# Shaping an antibody against the cysteine loop of a lactose transporter

A lone cysteine, followed by a short, glycine-rich loop, marks a site on the type-3 EIIB domain of the Staphylococcus aureus PTS system lactose-specific EIICB component. An antibody Fv modelled against this site was changed one edit at a time. Every structure and effect described here is a prediction from a structural model, unverified by experiment.

Target sequence: QTNVLVLCAGGGTSGLLANALNKAAEEYHVPVKAAAGGYGAHMDIMKEYQLIILAPQVASNYEDIKQDTDRLGIKLAKTQGAEYIKLTRDGQAALDFVQQQFEN

Starting Fv: VH: QVQLVQSGAEVKKPGASVKVSCKASGYTFTSHAIHWVRQAPGQGLEWVGWINPYSGQTFYAQKFRGRVTMTRDTSISTAYMELSRLRSDDTAVYYCARGATGDDYYYDGLAPWGRGTLVTVSS VL: QAVLTQPPSVSGAPGQRVTISCTGSSSNEGIGENVHWYQQLPGTAPKLLIYESDKRPSGVPDRFSGSKSGTSASLAITGLQAEDEADYYCQSLDILEDAHVFGGGTQLTVL

Backbone model:
């Protein structure tokens, strides 16, 4: 099972993508489970996840968190605004995005 | 059980500041945002902003920028909202509410809410 | 800036069905897919009534239901009762700003 953590600044947008992923994973029987949190919530639980996705509001933190994700072998992705909106609205696109992070 | 307990009612004069507290219990304080929402008498709900208690990061609605400051003390699981240069139209009940994002069942909703703090601004 | 528009008031007789609409403005690129509804009884704090557009928390009667299509969401109350007399607010998220938006509220009167 692929555990995914979506991080936003704290207002709640990470929940939108996590929900889209979980709904699509159930519908298509894909072994993906997503959780959401505000930036900072990841510090105690990172090793439980294979992928962390940064919402646009926290994409600038990419280089800071990359030190930890590289050390722990966790994939890290950041998103752009229009891309993020699409992913929150299209669960199949969201699952494809997740899969792409593991193809390289 | 999750609770948010707010400080008591305040009476202030125009030009003063007020600081309202919101003490959280029953969950990991730093894992959820705290939102502030106000309601003037006979009016609707107006979102003021949120604070991420882990990082201290804040975001304020444009109407309040420059007059509101949100802070927290993680050692006592308490969030604060301070509003400065008070005007009579700042008279309202000020609510804190917990953001549901994170490891919670409710993605991006607000639950629970504090009972509210009445701030009255009068000369 | 995102705006959610609700009718200022609705009314119905006991036992009837009423709906309350919540419509997102076209000025926002990214209003969130989830719409939440809050019930505020007189003199009390708001209470989460419907989350994620169509789900009920434990303790909310099944005569309350929600739906969403595009930028428009709806709260339906069937079997209207006197205790349903309250103000109802929708709430969603500005995706890019990570900011919350409330509708203006709807006063429900039971006649």
């Amino acid at each position: 099972q692929t555990n995914v953590l979506v991080l936003c600044a704290g207002g709640g947008t990470s929940g939108l993508l996590a929900n889209a992923l979980n709904k699509a994973a159930e519908e298509y029987h894909v072994p993906v489970k997503a959780a959401a949190g505000g930036y900072g919530a990841h510090m105690d639980i990172m090793k439980e996840y294979q992928l962390i996705i940064l919402a646009p509001q926290v994409a600038s933190n990419y280089e800071d968190i990359k030190q930890d994700t590289d050390r722990l072998g966790i994939k890290l992705a950041k998103t752009q605004g229009a891309e993020y909106i699409k992913l929150t609205r299209d669960g199949q696109a969201a699952l494809d995005f997740v899969q792409q992070q593991f193809e390289n | 059980q999750v609770q948010l307990v707010q400080s008591g009612a305040e009476v202030k004069k125009p030009g003063a500041s007020v600081k309202v507290s919101c003490k959280a219990s029953g969950y990991t304080f730093t894992s959820h945002a705290i939102h502030w929402v106000r309601q003037a008498p006979g009016q609707g709900l107006e979102w003021v902003g949120w604070i991420n208690p882990y990082s201290g990061q804040t975001f304020y609605a444009q109407k309040f920028r420059g007059r509101v400051t949100m802070t927290r003390d993680t050692s006592i699981s308490t969030a604060y909202m301070e509003l400065s240069r008070l005007r009579s139209d700042d008279t309202a009940v000020y609510y804190c509410a917990r953001g549901a994002t994170g490891d919670d069942y409710y993605y991006d909703g607000l639950a629970p809410w504090g009972r509210g703090t009445l701030v009255t601004v009068s000369s | 800036q995102a705006v959610l528009t609700q009718p200022p008031s609705v009314s119905g007789a006991p036992g009837q069905r009423v709906t309350i609409s919540c419509t997102g403005s076209s000025s926002n690129e990214g209003i969130g897919e989830n719409v939440h509804w809050y019930q505020q009884l007189p003199g009390t704090a708001p209470k989460l009534l419907i989350y994620e557009s169509d789900k009920r928390p434990s303790g909310v009667p099944d005569r309350f239901s929600g739906s969403k299509s595009g930028t428009s969401a709806s709260l339906a109350i069937t079997g209207l009762q006197a205790e349903d007399e309250a103000d109802y607010y929708c709430q969603s998220l500005d995706i890019l700003e990570d900011a919350h938006v409330f509708g203006g509220g709807t006063q429900l009167t039971v006649l």

The prefixes H: and L: mark the antibody's heavy and light chains, and residues without a prefix belong to the target. Numbering is sequential along each chain. Each variant was made from, and compared with, the best design so far, called the parent.

## CDR-H3 and CDR-L3 around the cysteine loop

In the starting model, L:Asp98 lay against Cys8 and hydrogen-bonded to the backbone from Ala9 through Thr13. CDR-H2 met Ala9, Gly10 and the region around Tyr39, while the light chain covered helical residues including Leu16, Ile85 and Arg89.

Our model suggested that H:G102P, in CDR-H3, greatly enhanced recognition of the target. Neither glycine nor proline kept up any contact with the target, but nearby H:Tyr105 now settled against Cys8 and Gly37 and hydrogen-bonded to the Gly38 backbone. Proline restricts backbone motion, so it may have held the loop in a useful shape. This variant became the parent.

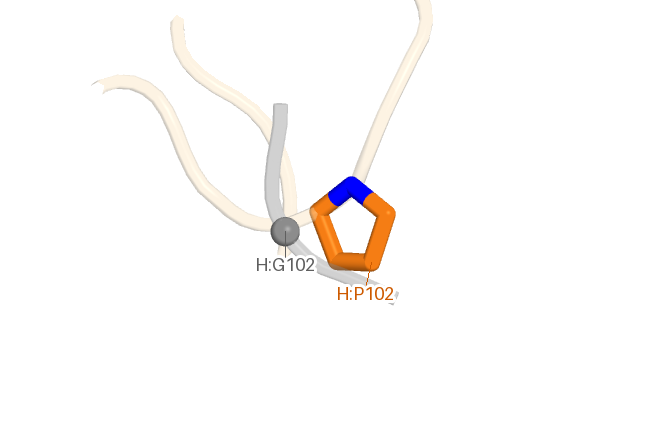
H:G102P, with the old residue in gray and the new in orange; target residues, blue in other close-ups, are too distant to appear. Each close-up shows one of several predicted models, with close polar atoms joined by dashes; the text follows the consensus of the predictions, so the two can differ.

The L:I95S variant, in CDR-L3, was predicted to bind the target far worse. Isoleucine had nestled among Thr13, Leu16, Tyr84 and Ile85. Serine kept the backbone hydrogen bond to Gln57 and added one to Thr13, but rested only on Thr13. A small polar side chain probably left this hydrophobic patch poorly covered.

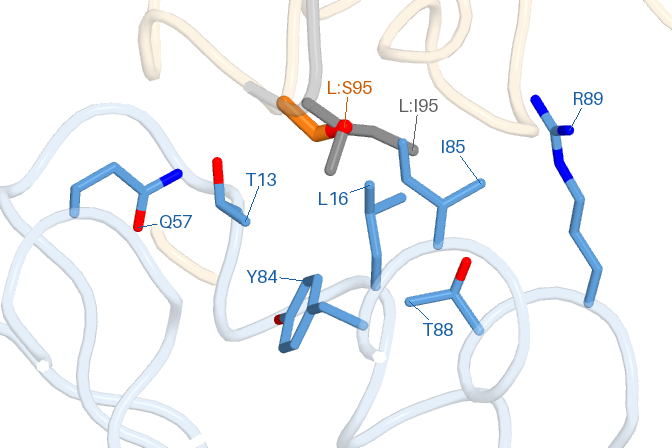
L:I95S with target residues including Thr13, Leu16, Gln57, Tyr84 and Ile85.

When L:L93E was introduced into the parent, predicted binding declined sharply. This CDR-L3 leucine had lain across Gly12, Thr13 and Leu16, whereas glutamate reached only Leu16. The antibody shifted, and H:Tyr105 lost its hold on Cys8, Gly37 and Gly38. The likely cost was placing a charge where a nonpolar side chain had fitted.

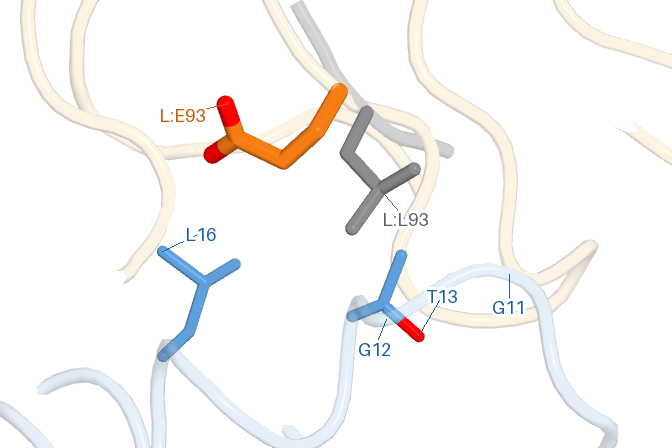
L:L93E with Gly11, Gly12, Thr13 and Leu16 of the target.

Next came H:Y105L, and the predicted call was reduced binding. Tyrosine had covered Cys8 and the strand from Ala36 to Gly38, with hydrogen bonds to the Gly15 and Gly38 backbones. Leucine touched only Gly15, and neighbouring H:Tyr106 let go of Gly15 and Asn19. New contacts from H:Tyr54 to Ala41 and Asp44 apparently did not make up the loss.

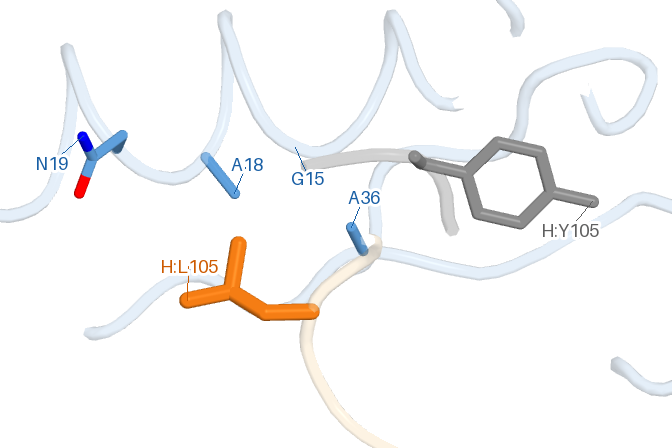
H:Y105L with Gly15, Ala18, Asn19 and Ala36 of the target.

All told, the L:D98E variant bound the target more strongly in the model. Glutamate made the same contacts as aspartate, including the hydrogen bonds along the backbone from Ala9 to Thr13. Such a loop, leading into a helix, can point its amide groups at an anion, which suits either acid. The longer side chain may have let CDR-L3 sit more comfortably, since the L:Leu96 backbone gained a hydrogen bond to Gln57, although L:Leu93 left Gly12 and H:Tyr106 left Gly15. The edit joined H:G102P in the parent.

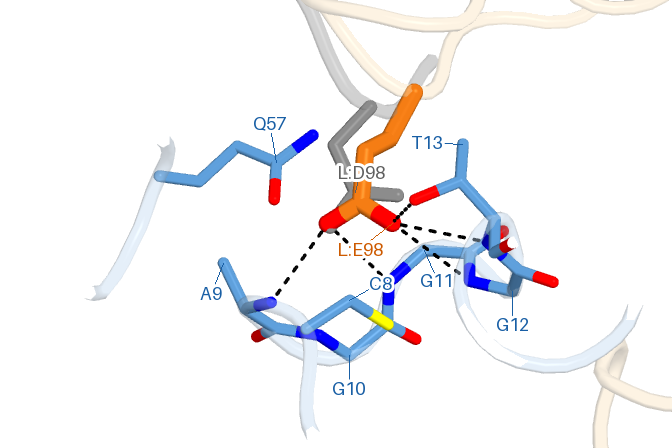
L:D98E with the target stretch from Cys8 to Thr13, and Gln57.

For the H:P102G variant, which restored the original glycine, we expected weaker binding than the parent's. Again, neither residue held on to the target. The antibody moved, bringing H:Trp50 and H:Asn52 onto the cysteine loop while H:Phe59 left it and L:Ile95 left Ile85. The reversal supported the idea that proline helped indirectly, through the shape of CDR-H3.

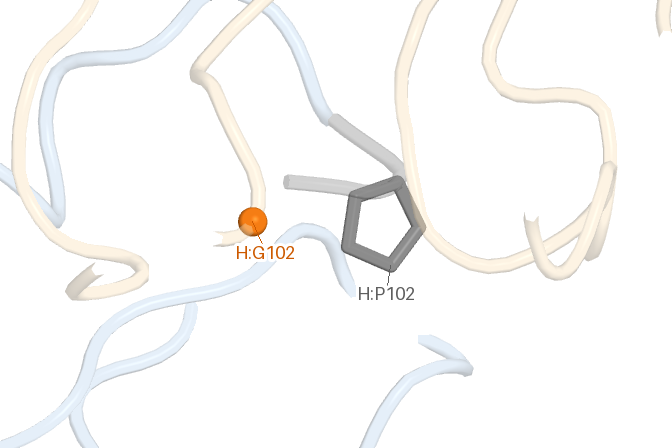
H:P102G, with no target residue near enough to be drawn.

## CDR-H1 and the light chain's contacts with the helices

Our model suggested that H:S31K, in CDR-H1, had little effect on recognition. Neither serine nor lysine engaged the target, so the added charge probably faced solvent. H:Gln57 and H:Tyr107 gained hydrogen bonds to the target's glycine-rich backbone without evident benefit, and the edit was not kept.

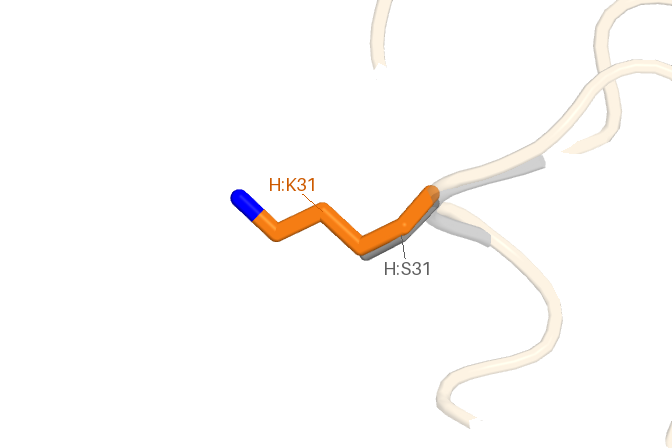
H:S31K, with no target residue within drawing distance.

The L:I95H variant was predicted to bind far worse. Isoleucine had fitted against Leu16, Tyr84 and Ile85, but with histidine the model could not place the antibody reliably, leaving no new contacts to interpret. Together with the serine result, this suggested that the patch favored a branched hydrophobic side chain over a polar one, small or large.

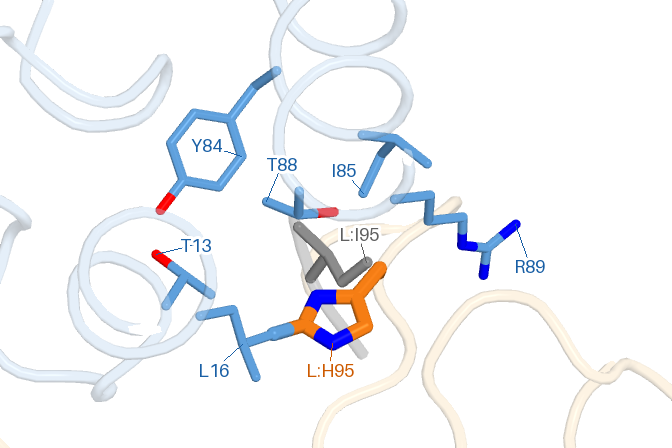
L:I95H with target residues including Thr13, Leu16, Tyr84 and Ile85.

When L:E33Y was introduced into the parent's CDR-L1, modelled binding declined. Glutamate had rested against Arg89, with which it formed a salt bridge in the starting design. Tyrosine touched both Arg89 and Leu16, but L:Leu96 lost its contacts with Gln57, Gly81 and Ile85. Removing the complementary charge may have hurt, as may crowding the light chain with a ring.

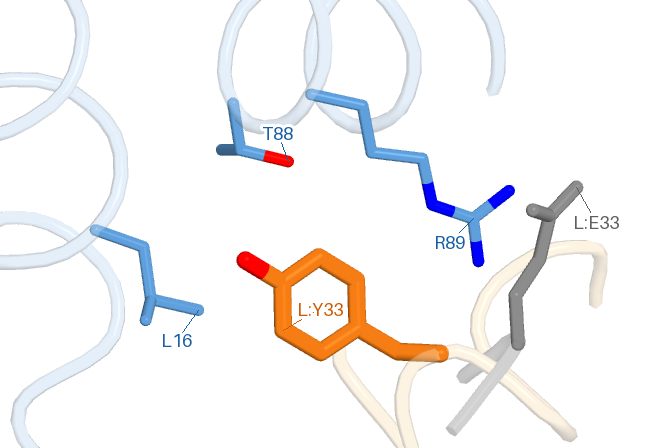
L:E33Y with Leu16, Thr88 and Arg89 of the target.

For L:G30Q, also in CDR-L1, the predicted call was essentially no change in binding. Glycine had only grazed Ile85 and Arg89. Glutamine leaned on Ile85, and the L:Asn28 backbone gained a hydrogen bond to Arg89. These gains may only have offset the cost of ordering a flexible side chain, and the parent kept its glycine.

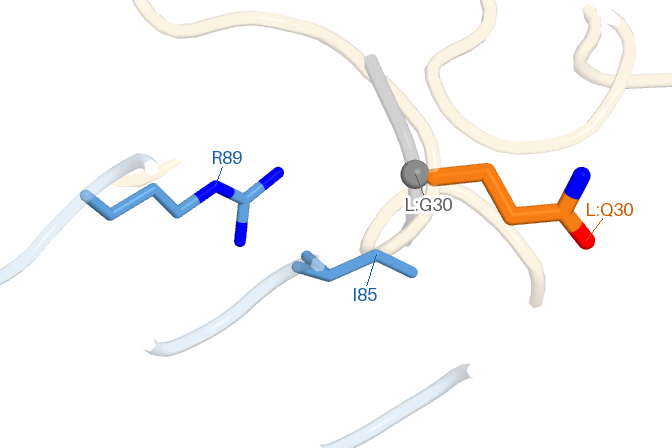
L:G30Q with Ile85 and Arg89 of the target.

## The surface around Gly10, Gly11 and Tyr39

All told, the H:Y105Q variant was computed to bind slightly more strongly. Tyrosine had covered Cys8, Gly10, Gly12, Ala36 and Gly37, yet glutamine made no lasting contact. The antibody shifted, H:Trp50 and H:Asn52 replaced H:Phe59 at the cysteine loop, and L:Glu98 lost a hydrogen bond to Thr13. In this arrangement H:Tyr106 occupied the surface that H:Tyr105 had covered.

That handover may explain why losing the ring was tolerated, with polar glutamate better suited than leucine to standing away from the target. However, leucine had been tried in an earlier parent, so the comparison was indirect. H:Y105Q was carried forward.

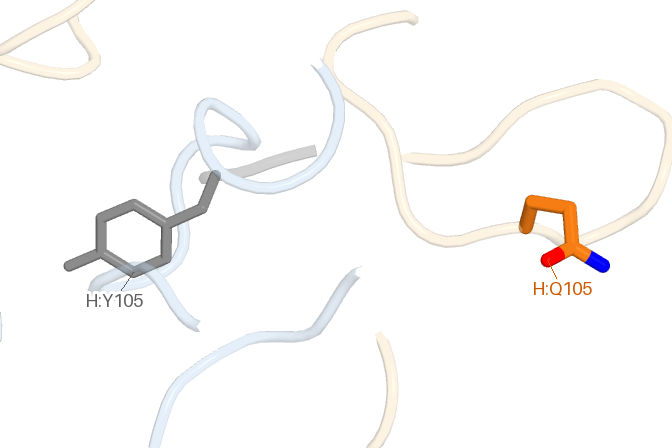
H:Y105Q, with no target residue close enough to be shown.

For the H:A33I variant, in CDR-H1, we expected binding on par with the parent's. Alanine had just brushed Gly10, and isoleucine found no consistent partner. The antibody shifted again, with H:Phe59 and H:Gln57 meeting the cysteine loop in place of H:Trp50 and H:Asn52. These arrangements seemed about equally serviceable, and the edit was left out.

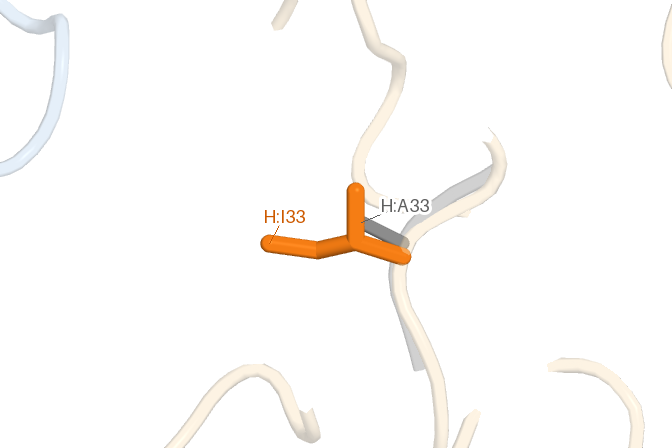
H:A33I, with no target residue near enough to appear.

Our model suggested that H:S55F, in CDR-H2, severely hindered recognition. Serine had lain at the very edge of Tyr39, and the phenylalanine variant gave no trustworthy placement of the antibody. There may have been too little room for a ring, but no contacts were available to confirm this.

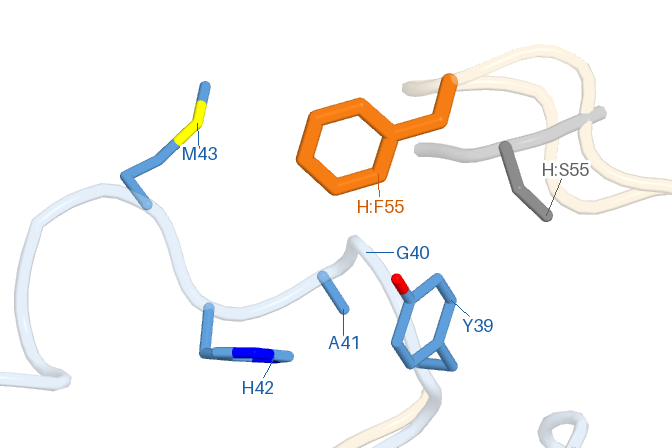
H:S55F with the target stretch from Tyr39 to Met43.

The H:Y106T variant, in CDR-H3, was predicted to bind worse. Tyrosine had spread over Cys8, Gly10, Gly12 and Ala36 to Gly38, and hydrogen-bonded to the Gly10 backbone. Threonine merely skimmed Gly11 and Gly12, and H:Trp50 and H:Asn52 lost contacts as the antibody moved. Glycine-rich surfaces expose their backbone, which a broad ring probably covered better than a short side chain could.

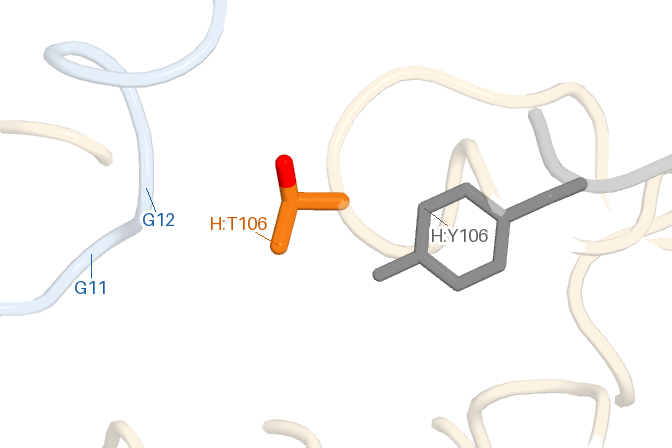
H:Y106T with Gly11 and Gly12 of the target.

When L:H100S was introduced into the parent's CDR-L3, predicted binding declined. Histidine had hydrogen-bonded to the Gly11 backbone, whereas serine, presumably too short, made no stable contact. L:Leu93, L:Ile95 and L:Leu96 also lost contacts, suggesting that histidine helped seat the whole loop. Gains by H:Tyr54 and H:Tyr106 did not appear to compensate.

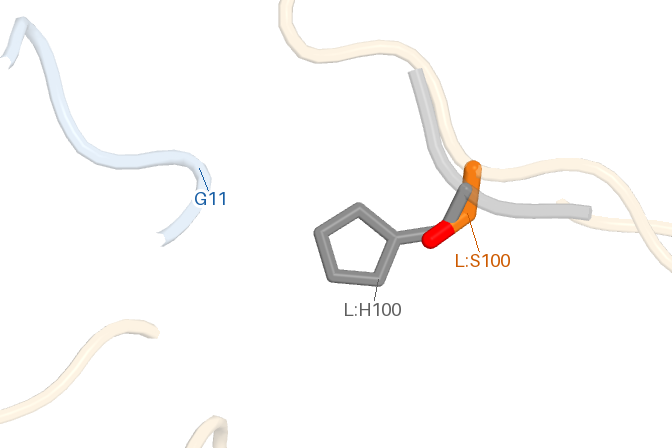
L:H100S with Gly11 of the target.

## The interface as a whole

The best design carried H:G102P, L:D98E and H:Y105Q, and was predicted to bind far better than the starting Fv, with a confidently modelled interface.

Final Fv: VH: QVQLVQSGAEVKKPGASVKVSCKASGYTFTSHAIHWVRQAPGQGLEWVGWINPYSGQTFYAQKFRGRVTMTRDTSISTAYMELSRLRSDDTAVYYCARGATPDDQYYDGLAPWGRGTLVTVSS VL: QAVLTQPPSVSGAPGQRVTISCTGSSSNEGIGENVHWYQQLPGTAPKLLIYESDKRPSGVPDRFSGSKSGTSASLAITGLQAEDEADYYCQSLDILEEAHVFGGGTQLTVL

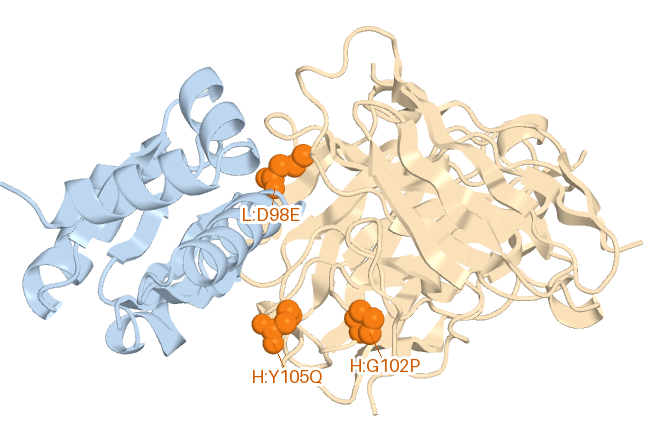
The final complex, with the target in pale blue, the antibody in pale orange and the side chains changed by H:G102P, L:D98E and H:Y105Q as orange spheres.

At the cysteine loop, the predictions favored side chains that recognized exposed backbone. L:Glu98 supplied a carboxylate with more reach than aspartate, L:His100 hydrogen-bonded to Gly11, and H:Tyr106 laid an aromatic ring over Cys8 and the nearby glycines. H:Trp50 and H:Asn52 also met this loop, though neither was edited. Away from direct contact, the predictions favored rigid H:Pro102 and, slightly, polar H:Gln105.

On the helices, they favored aliphatic side chains at L:Leu93 and L:Ile95, facing the patch formed by Thr13, Leu16, Tyr84 and Ile85, and an acid at L:Glu33 beside Arg89. The larger residues tried at H:Ser31, H:Ala33 and L:Gly30 offered no clear gain. The predictions argued against shortening H:Tyr106 or L:His100, and most strongly against a bulky ring at H:Ser55 or polar and charged replacements for L:Leu93 and L:Ile95.